User: A phenylalanine sits on a strand beside methionines and alanine-rich helices in my target, an antibiotic biosynthesis monooxygenase from Gemmatimonas sp. The binder is an antibody Fv, numbered sequentially along each chain.

Target: MSQSATTTPTTTPCLEIAVSDVHTSALDEFPAQQVAVHDALRAVPGFIASERLQGLSTPTLFADYITWASRESAEAAAAQMAVMPVAAGFMASIRTMRTFAHLPVQPSTSGEGGL

Starting design: VH: QVQLVQSGAEVKKPGSSVKVSCKASGGTLSRSVTSWVRQAPGQGLEWMGWIIMKYRVPNYAQKFQGRVIITADESSNTAYMELNSLKSEDTAVYYCAKTDDSSSGIIFGIPNLVLAIWGQGTMVTVSS VL: DIVLTQTPLSLPVSLGDQASISCRSSQSLVDFFGNTALHWYLQKPGQSPKLLIYKASNRASGVPDRFSGSGSGTDFTLKISRVEAEDLGVYFCSQSVQHGKVTFGAGTKLELK

The two are predicted to dock like this:
Amino acid sequence: MSQSATTTPTTTPCLEIAVSDVHTSALDEFPAQQVAVHDALRAVPGFIASERLQGLSTPTLFADYITWASRESAEAAAAQMAVMPVAAGFMASIRTMRTFAHLPVQPSTSGEGGL
Amino acid sequence: QVQLVQSGAEVKKPGSSVKVSCKASGGTLSRSVTSWVRQAPGQGLEWMGWIIMKYRVPNYAQKFQGRVIITADESSNTAYMELNSLKSEDTAVYYCAKTDDSSSGIIFGIPNLVLAIWGQGTMVTVSS
Amino acid sequence: DIVLTQTPLSLPVSLGDQASISCRSSQSLVDFFGNTALHWYLQKPGQSPKLLIYKASNRASGVPDRFSGSGSGTDFTLKISRVEAEDLGVYFCSQSVQHGKVTFGAGTKLELK
């Protein structure tokens, strides 16, 4: 399927990236809170996939990588997260948000990503 | 310039409901956060809740949970606040207010709650 | 919930005076993006509130430079370098650091002696 270089479809998958420092006092609880939030997000329209990450050398460093069907889906999910009961503890455990971004997924380069 | 225009004053009996409208003009506000704030005569400001107009996701202050319904209609660029089971202590001016940000009004579940633009207010009087 | 305490509750002034209004928070107002989520509003008699200062020290569009905000953590000050008649009214501080919630101070009435 070919598209004009000047056209960006509204249905382009969108990666949501959050990189956080978690309160030391919340370290025991946060992995389970993170799982619970990701599980709840599976039911939100437009969810594709998610990854939970933790720093090797910085145990208070965590990341959430969530792939959405579109930017609109990612933004709608952020609005839902504001009112999800499961998200309240998860958000309260975060001390500092280092990075938050919505990044449209770039098209794969042909033939080079076959591995 | 964005303006918020609210519906006119209302006189209500105890036990009834009121629905106040807040129409935005002069720009696109679909992703912005719209808040409702009330002020009883001679009193301070009291936050009631907010909605993101495009996604129709409301959040309510605990005091009003179960009595307030905040809705939005993106096609008319209008938000609504309905307060049920009115009591005399609900007599107040009701304001809508919104962020000035034209980008997403919410990041990672955190709404932008800087109330940059305010409606003119709607007086609601609850009396026998 | 976060409590905002404004002092004084009433501030009588003469035109041309410098005015200073305090807002103290029961908790730090630094959010997890590193912003200080403390805002100031002026409500003139018979009018809707208007945003003056956001994030502790940033003047909103169209606000004269005689208004300044300062402070960090839990203690905040709004200063007016030379009070004019149009500055009379009630000043509210507000916080937005608490998840999805807004709290207002009780207000400080700036009024003529």

How are mutants judged?

Expert: Each is compared with the working design, the best so far. Structures and outcomes alike are computed, with no laboratory measurement.

User: The first mutant changes heavy-chain Ile107 to Lys and light-chain Val97 to Phe. Ile107 rests on target Phe100; Val97 has no steady contact. Would this help or hurt the interaction?

Expert: Help, in the prediction, so both mutations stay. Lys107 still meets target Phe100, perhaps using its hydrocarbon stem while its charge reaches water. Phe97 makes no steady contact, and the contacts don't explain the gain.

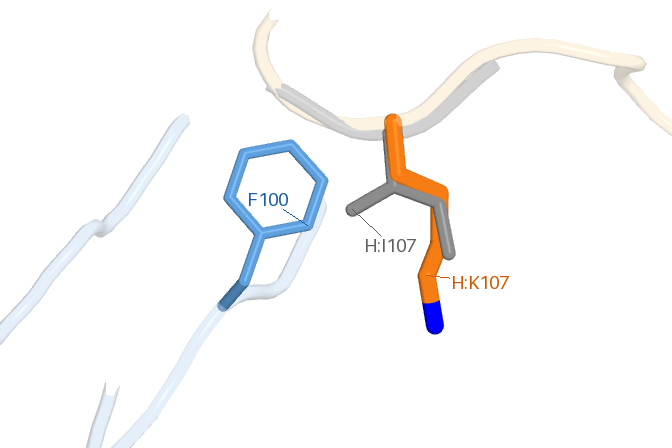
Heavy-chain Ile107 to Lys beside target Phe100, with the old side chain gray, the new orange and the target blue. Throughout, dashed lines are the polar contacts of just the one model drawn; a bond that most other predictions lack is treated as absent in the text.

User: Take heavy-chain Pro58 to Ala and Gly105 to Ala, with light-chain Val30 to Leu. Only Pro58 even grazes the target, at Val83. Affinity-enhancing or affinity-reducing?

Expert: Expected to be enhancing, and all three join the working design. Their contacts are unchanged, so any effect may come through loop shape.

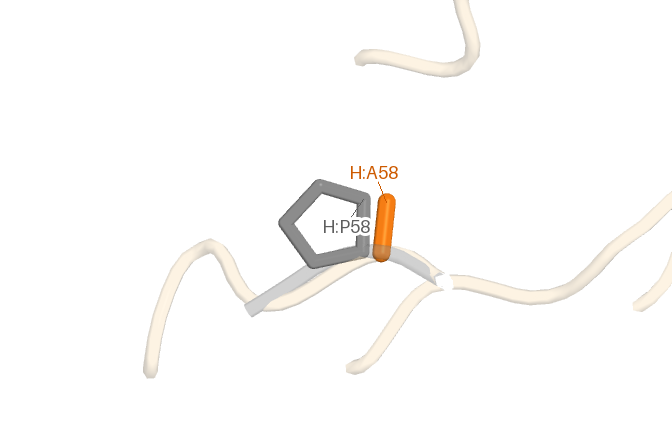
Heavy-chain Pro58 to Ala, with no target residue near enough to draw.

User: Are heavy-chain Lys107 to Tyr and Phe108 to Val likely to be harmful? Both original residues touch target Phe100, and Phe108 also reaches Ala18, Met81, Phe90 and Met97.

Expert: Yes, likely harmful to predicted binding. Tyr107 adds a hydrogen bond to the target's Phe100 backbone, but Val108 retains only Phe100. Valine probably leaves this hydrophobic pocket underfilled.

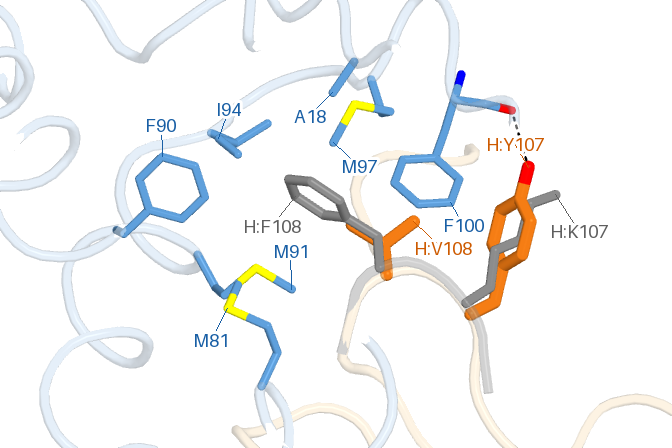
Heavy-chain Phe108 to Val and Lys107 to Tyr, with target Ala18, Met81, Phe90, Met97 and Phe100.

User: Heavy-chain Tyr55 hydrogen-bonds to target Glu75 and lies against Ala76 and Ala79, while heavy-chain Ile110 touches target Met91. Would Tyr55 to Gly with Ile110 to Thr help or hurt?

Expert: Hurt badly, the prediction says. Gly55 has no steady contact and Thr110 only brushes Met91. Losing the ring's cover over the helix and shortening a nonpolar side chain could both contribute.

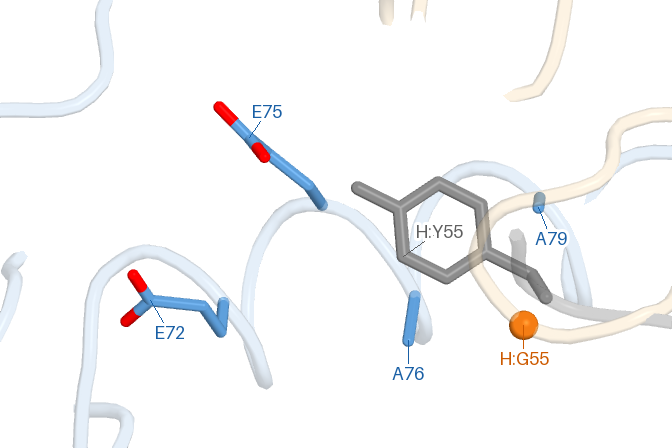
Heavy-chain Tyr55 to Gly, with target Glu72, Glu75, Ala76 and Ala79.

User: What about heavy-chain Lys107 to Arg and Phe108 to Tyr, plus light-chain Phe32 to Trp? Lys107 touches target Phe100 and Phe108 fills the pocket. Phe32 covers target Met91, Ile94, Thr96 and Met97, pairing backbones with Met97. Enhancing or reducing?

Expert: Expected to reduce affinity. Tyr108 hydrogen-bonds to target Asp64 and Trp32 to the target's Ile94 backbone, but Arg107 leaves Phe100, and heavy-chain Ile110 leaves Met91. The new bonds may not repay the lost packing or the cost of burying a hydroxyl.

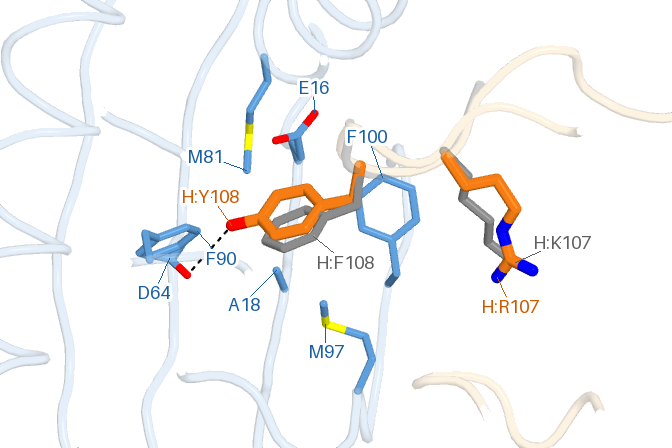
Heavy-chain Phe108 to Tyr and Lys107 to Arg, with target residues including Glu16, Asp64 and Phe100.

User: Are heavy-chain Lys54 to Arg and Tyr55 to Ile likely to harm binding? Lys54 skims target Glu72; Tyr55 holds target Glu75, Ala76 and Ala79.

Expert: Yes, harm is predicted. Arg54 forms a salt bridge with Glu75, while Ile55 keeps only the alanines, and heavy-chain Ile110 loses target Met91. Tyrosine may suit this helix by supplying both a flat surface and a hydrogen bond.

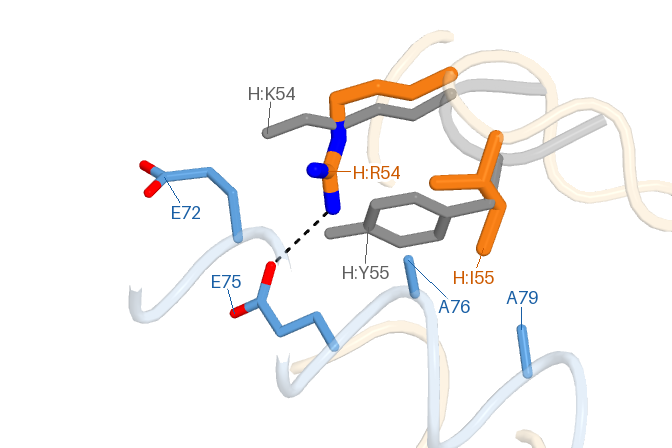
Heavy-chain Tyr55 to Ile and Lys54 to Arg, with target Glu72, Glu75, Ala76 and Ala79.

User: Would heavy-chain Ile106 to Leu and Phe108 to Leu help or hurt? Ile106 sits against target Ala78 and Ala79, and Phe108 occupies the pocket.

Expert: They are predicted to hurt. Leu106 loses Ala78. Leu108 picks up target Met91 but gives up Ala18, Met81 and Phe90, suggesting that the pocket needs the ring's reach as well as hydrophobicity.

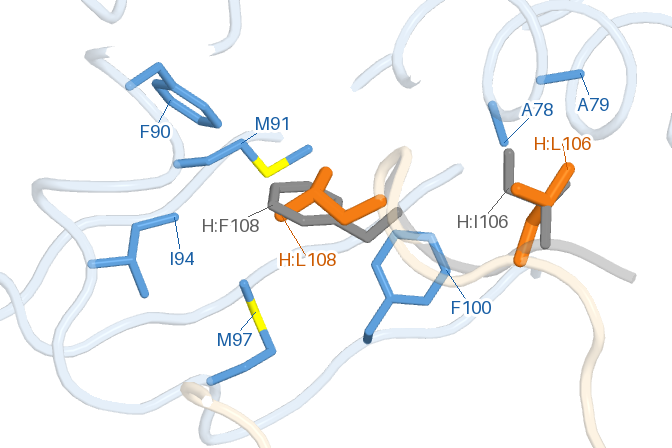
Heavy-chain Phe108 to Leu and Ile106 to Leu, with target residues including Ala78, Phe90 and Met91.

User: Consider heavy-chain Ala58 to Leu and Ile106 to Lys, with light-chain Phe32 to Arg. The originals meet target Val83 faintly, Ala78 and Ala79, and the Met91 to Met97 stretch, respectively. Enhancing or reducing?

Expert: Expected to reduce affinity sharply. Leu58 still only grazes Val83. Arg32 keeps its predecessor's contacts and bonds to the target's Met91 backbone, but Lys106 abandons both alanines, and neighboring contacts with target Phe100 and Ala18 disappear. Charges probably suit these nonpolar patches poorly.

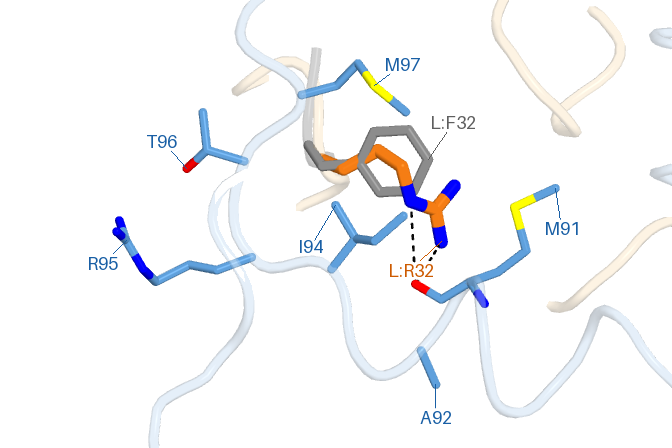
Light-chain Phe32 to Arg, with target Met91, Ile94, Thr96 and Met97.

User: Are heavy-chain Ile106 to Val and Leu115 to Phe likely to be harmful? Ile106 touches target Ala78 and Ala79; Leu115 has no lasting contact.

Expert: No, they are predicted to benefit binding, and both enter the working design. Val106 keeps both alanines, Phe115 stays off the target, and light-chain His99 gains target Ala88 and Met91. Valine branches near the backbone like isoleucine and may fit more snugly, though Phe115 could act indirectly.

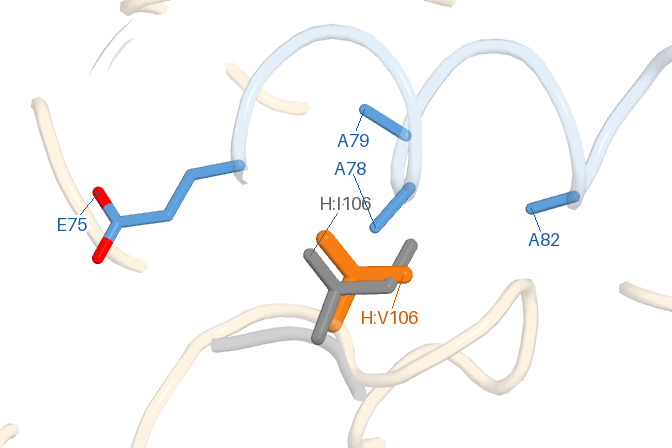
Heavy-chain Ile106 to Val, with target Glu75, Ala78, Ala79 and Ala82.

User: Would heavy-chain Arg56 to Asp with light-chain His99 to Tyr help or hurt? Arg56 has no steady contact. His99 hydrogen-bonds to the backbone of target Met81 and Ala82, and nestles against Ala82, Val83, Ala88 and Met91.

Expert: Hurt, by the prediction. Asp56 makes no steady contact either, and Tyr99 merely brushes target Ala92. Tyrosine probably cannot reproduce histidine's compact fit and backbone bonds, although the charge reversal may also matter.

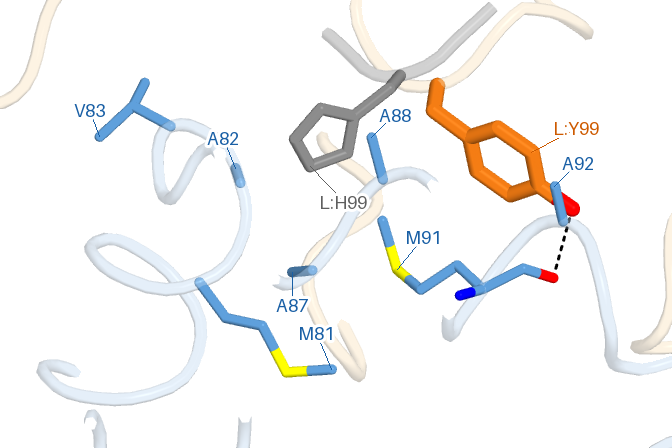
Light-chain His99 to Tyr, with target Met81, Ala82, Met91 and Ala92.

User: Suppose heavy-chain Ala58 to Pro and Lys107 to Ile restore the starting residues. Ala58 grazes target Val83 and Lys107 touches target Phe100. Enhancing or reducing?

Expert: Expected to reduce affinity. The contacts are the same and offer no explanation. The result supports keeping Ala58 and Lys107 as a pair, without separating their effects.

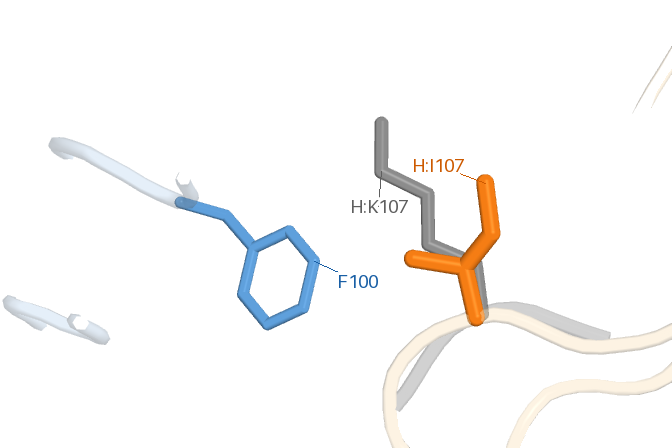
Heavy-chain Lys107 to Ile beside target Phe100.

User: Heavy-chain Gly109 makes a backbone hydrogen bond with target Ala78, and heavy-chain Ile110 touches target Met91. Are Gly109 to Arg and Ile110 to Ser likely to be harmful?

Expert: Yes, very harmful to predicted binding. Arg109 forms a salt bridge with target Glu16 and reaches Met81, Met91 and Phe100, but the backbone bond goes. Ser110 loses contact, and heavy-chain Phe108 loses target Ala18 and Met81. Arginine seems to crowd the ring's pocket.

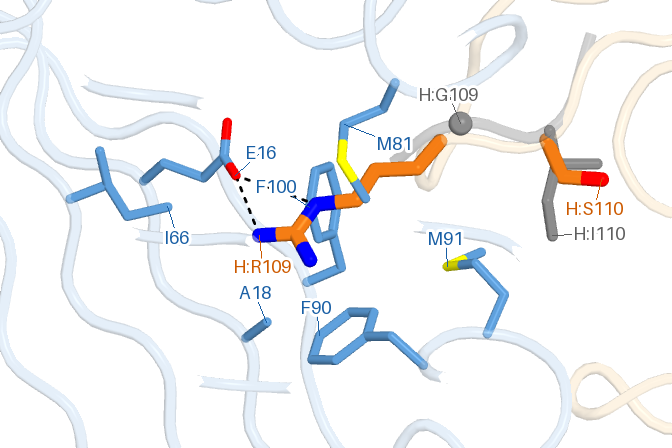
Heavy-chain Gly109 to Arg and Ile110 to Ser, with target residues including Glu16, Met81 and Met91.

User: Would heavy-chain Ile110 to Met and Pro111 to Leu, with light-chain Phe32 to Gln, help or hurt? The originals touch target Met91, Ala82, and the Met91 to Met97 stretch, respectively.

Expert: The prediction is that they hurt. Met110 and Leu111 keep their partners. Gln32 retains the backbone pairing and bonds to the target's Met91 backbone, but packs only against Ile94. Lost aromatic coverage is one plausible cause.

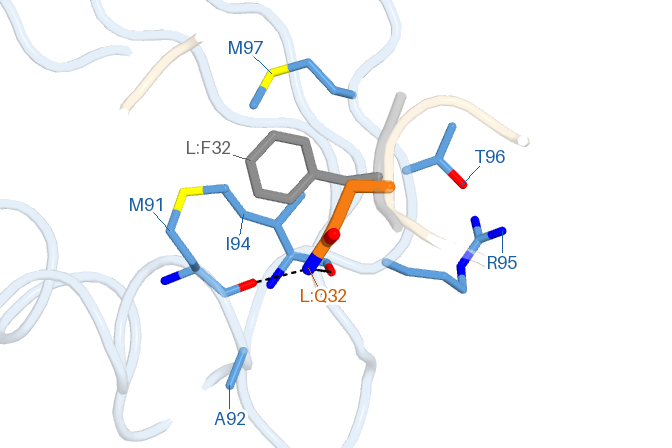
Light-chain Phe32 to Gln, with target Met91, Ile94, Thr96 and Met97.

User: Take heavy-chain Val106 to Leu and Pro111 to Tyr, with light-chain His99 to Trp. Val106 meets target Ala78 and Ala79, Pro111 meets Ala82, and His99 bonds to the Met81 and Ala82 backbone. Enhancing or reducing?

Expert: Expected to be strongly affinity-reducing. Leu106 shifts to target Glu75, Tyr111 leaves Ala82, and Trp99 lacks the backbone bonds. Heavy-chain Phe108 also loses much of its pocket, so the added bulk may hold the loop away.

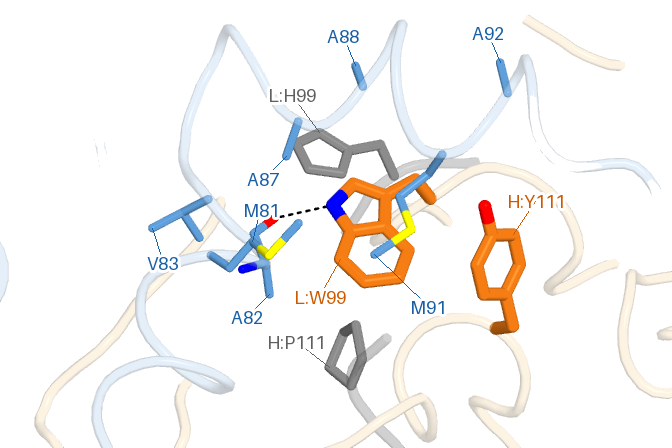
Light-chain His99 to Trp and heavy-chain Pro111 to Tyr, with target residues including Met81, Ala82 and Met91.

User: Are heavy-chain Ile110 to Val and light-chain Phe33 to Leu likely to be harmful? Ile110 touches target Met91; Phe33 spans target Met97 and Phe100.

Expert: Yes, weaker binding is predicted. Val110 scarcely reaches Met91, and both Leu33 and heavy-chain Lys107 lose Phe100. The smaller replacements apparently fall short.

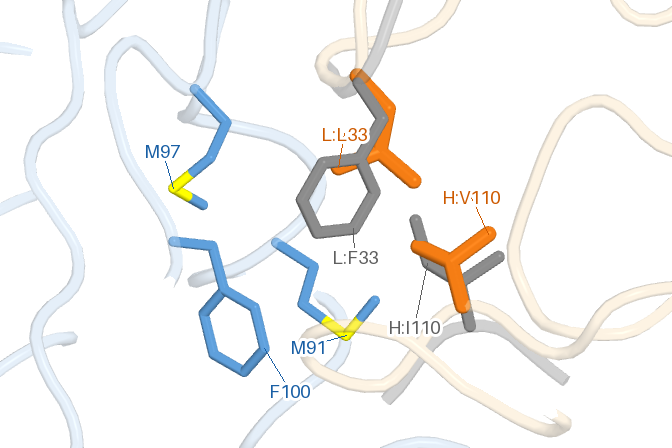
Light-chain Phe33 to Leu and heavy-chain Ile110 to Val, with target Met91, Met97 and Phe100.

User: With those same starting contacts, would heavy-chain Ile110 to Tyr and light-chain Phe33 to Met help or hurt?

Expert: Hurt greatly, in the prediction. Tyr110 still touches target Met91, but Met33 loses Phe100 and only skims Met97. A flexible side chain may substitute poorly for the ring, and tyrosine could be an awkward fit.

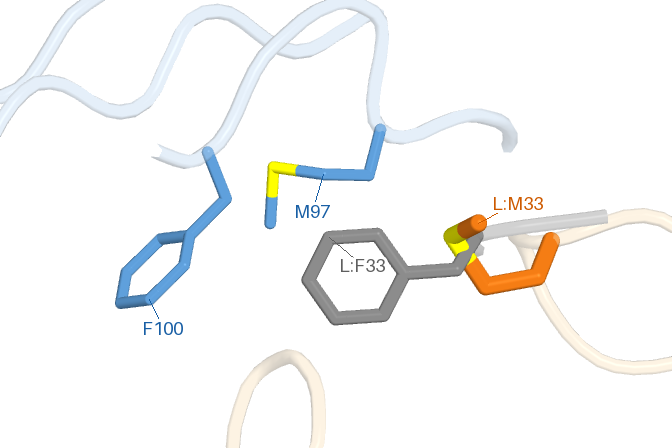
Light-chain Phe33 to Met, with target Met97 and Phe100.

User: What about light-chain Phe32 to Trp and His99 to Val? Phe32 covers target Met91, Ile94, Thr96 and Met97; His99 grips the backbone of target Met81 and Ala82. Enhancing or reducing?

Expert: A large reduction in affinity is expected. Trp32 bonds to the target's Ile94 backbone but loses Thr96, and Val99 keeps only Met91. Valine's side chain cannot hydrogen-bond, which probably contributes.

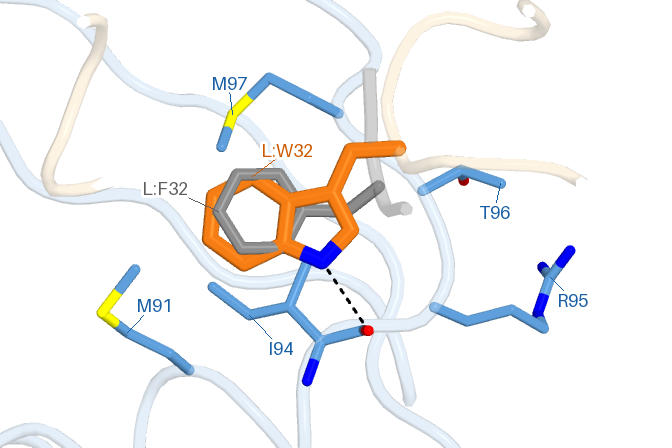
Light-chain Phe32 to Trp, with target Met91, Ile94, Thr96 and Met97.

User: Which design comes out best, and what does this target want?

Expert: The best carries heavy-chain Ala58, Ala105, Val106, Lys107 and Phe115, with light-chain Leu30 and Phe97. Its predicted interface is confident and far better than the starting one.

Final design: VH: QVQLVQSGAEVKKPGSSVKVSCKASGGTLSRSVTSWVRQAPGQGLEWMGWIIMKYRVANYAQKFQGRVIITADESSNTAYMELNSLKSEDTAVYYCAKTDDSSSAVKFGIPNLVFAIWGQGTMVTVSS VL: DIVLTQTPLSLPVSLGDQASISCRSSQSLLDFFGNTALHWYLQKPGQSPKLLIYKASNRASGVPDRFSGSGSGTDFTLKISRVEAEDLGVYFCSQSFQHGKVTFGAGTKLELK

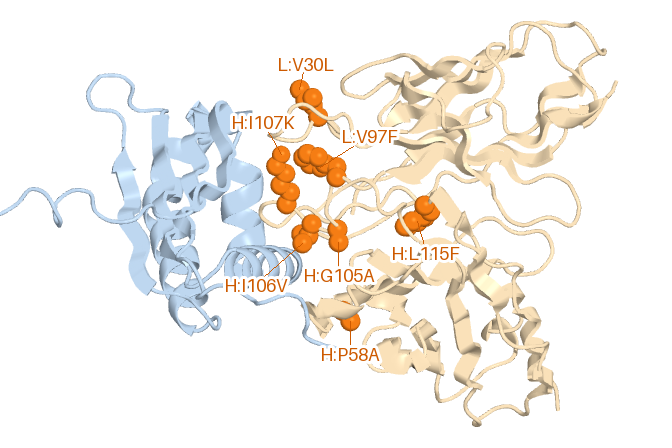
The final complex, target pale blue and binder pale orange, with changed side chains as orange spheres.

Since mutations come in groups, individual preferences are inferences. The predictions favor heavy-chain Phe108 in the pocket of target Ala18, Met81, Phe90, Met97 and Phe100. Around it, they favor compact, branched heavy-chain Val106 on the helix alanines, Lys107 on Phe100, tiny Gly109 bonding to Ala78, nonpolar Ile110 on Met91, and Pro111 on Ala82.

They also favor aromatic light-chain Phe32 and Phe33 over the target's Met97 region, and light-chain His99 bonding to the helix backbone. At the acidic edge, heavy-chain Tyr55 holds target Glu75, while heavy-chain Arg31 and Lys54 form salt bridges with Glu75 and Glu72.

The predictions argue against shrinking the aromatic anchors, crowding the heavy-chain loop beside the pocket, or trading close nonpolar packing for an extra hydrogen bond or salt bridge.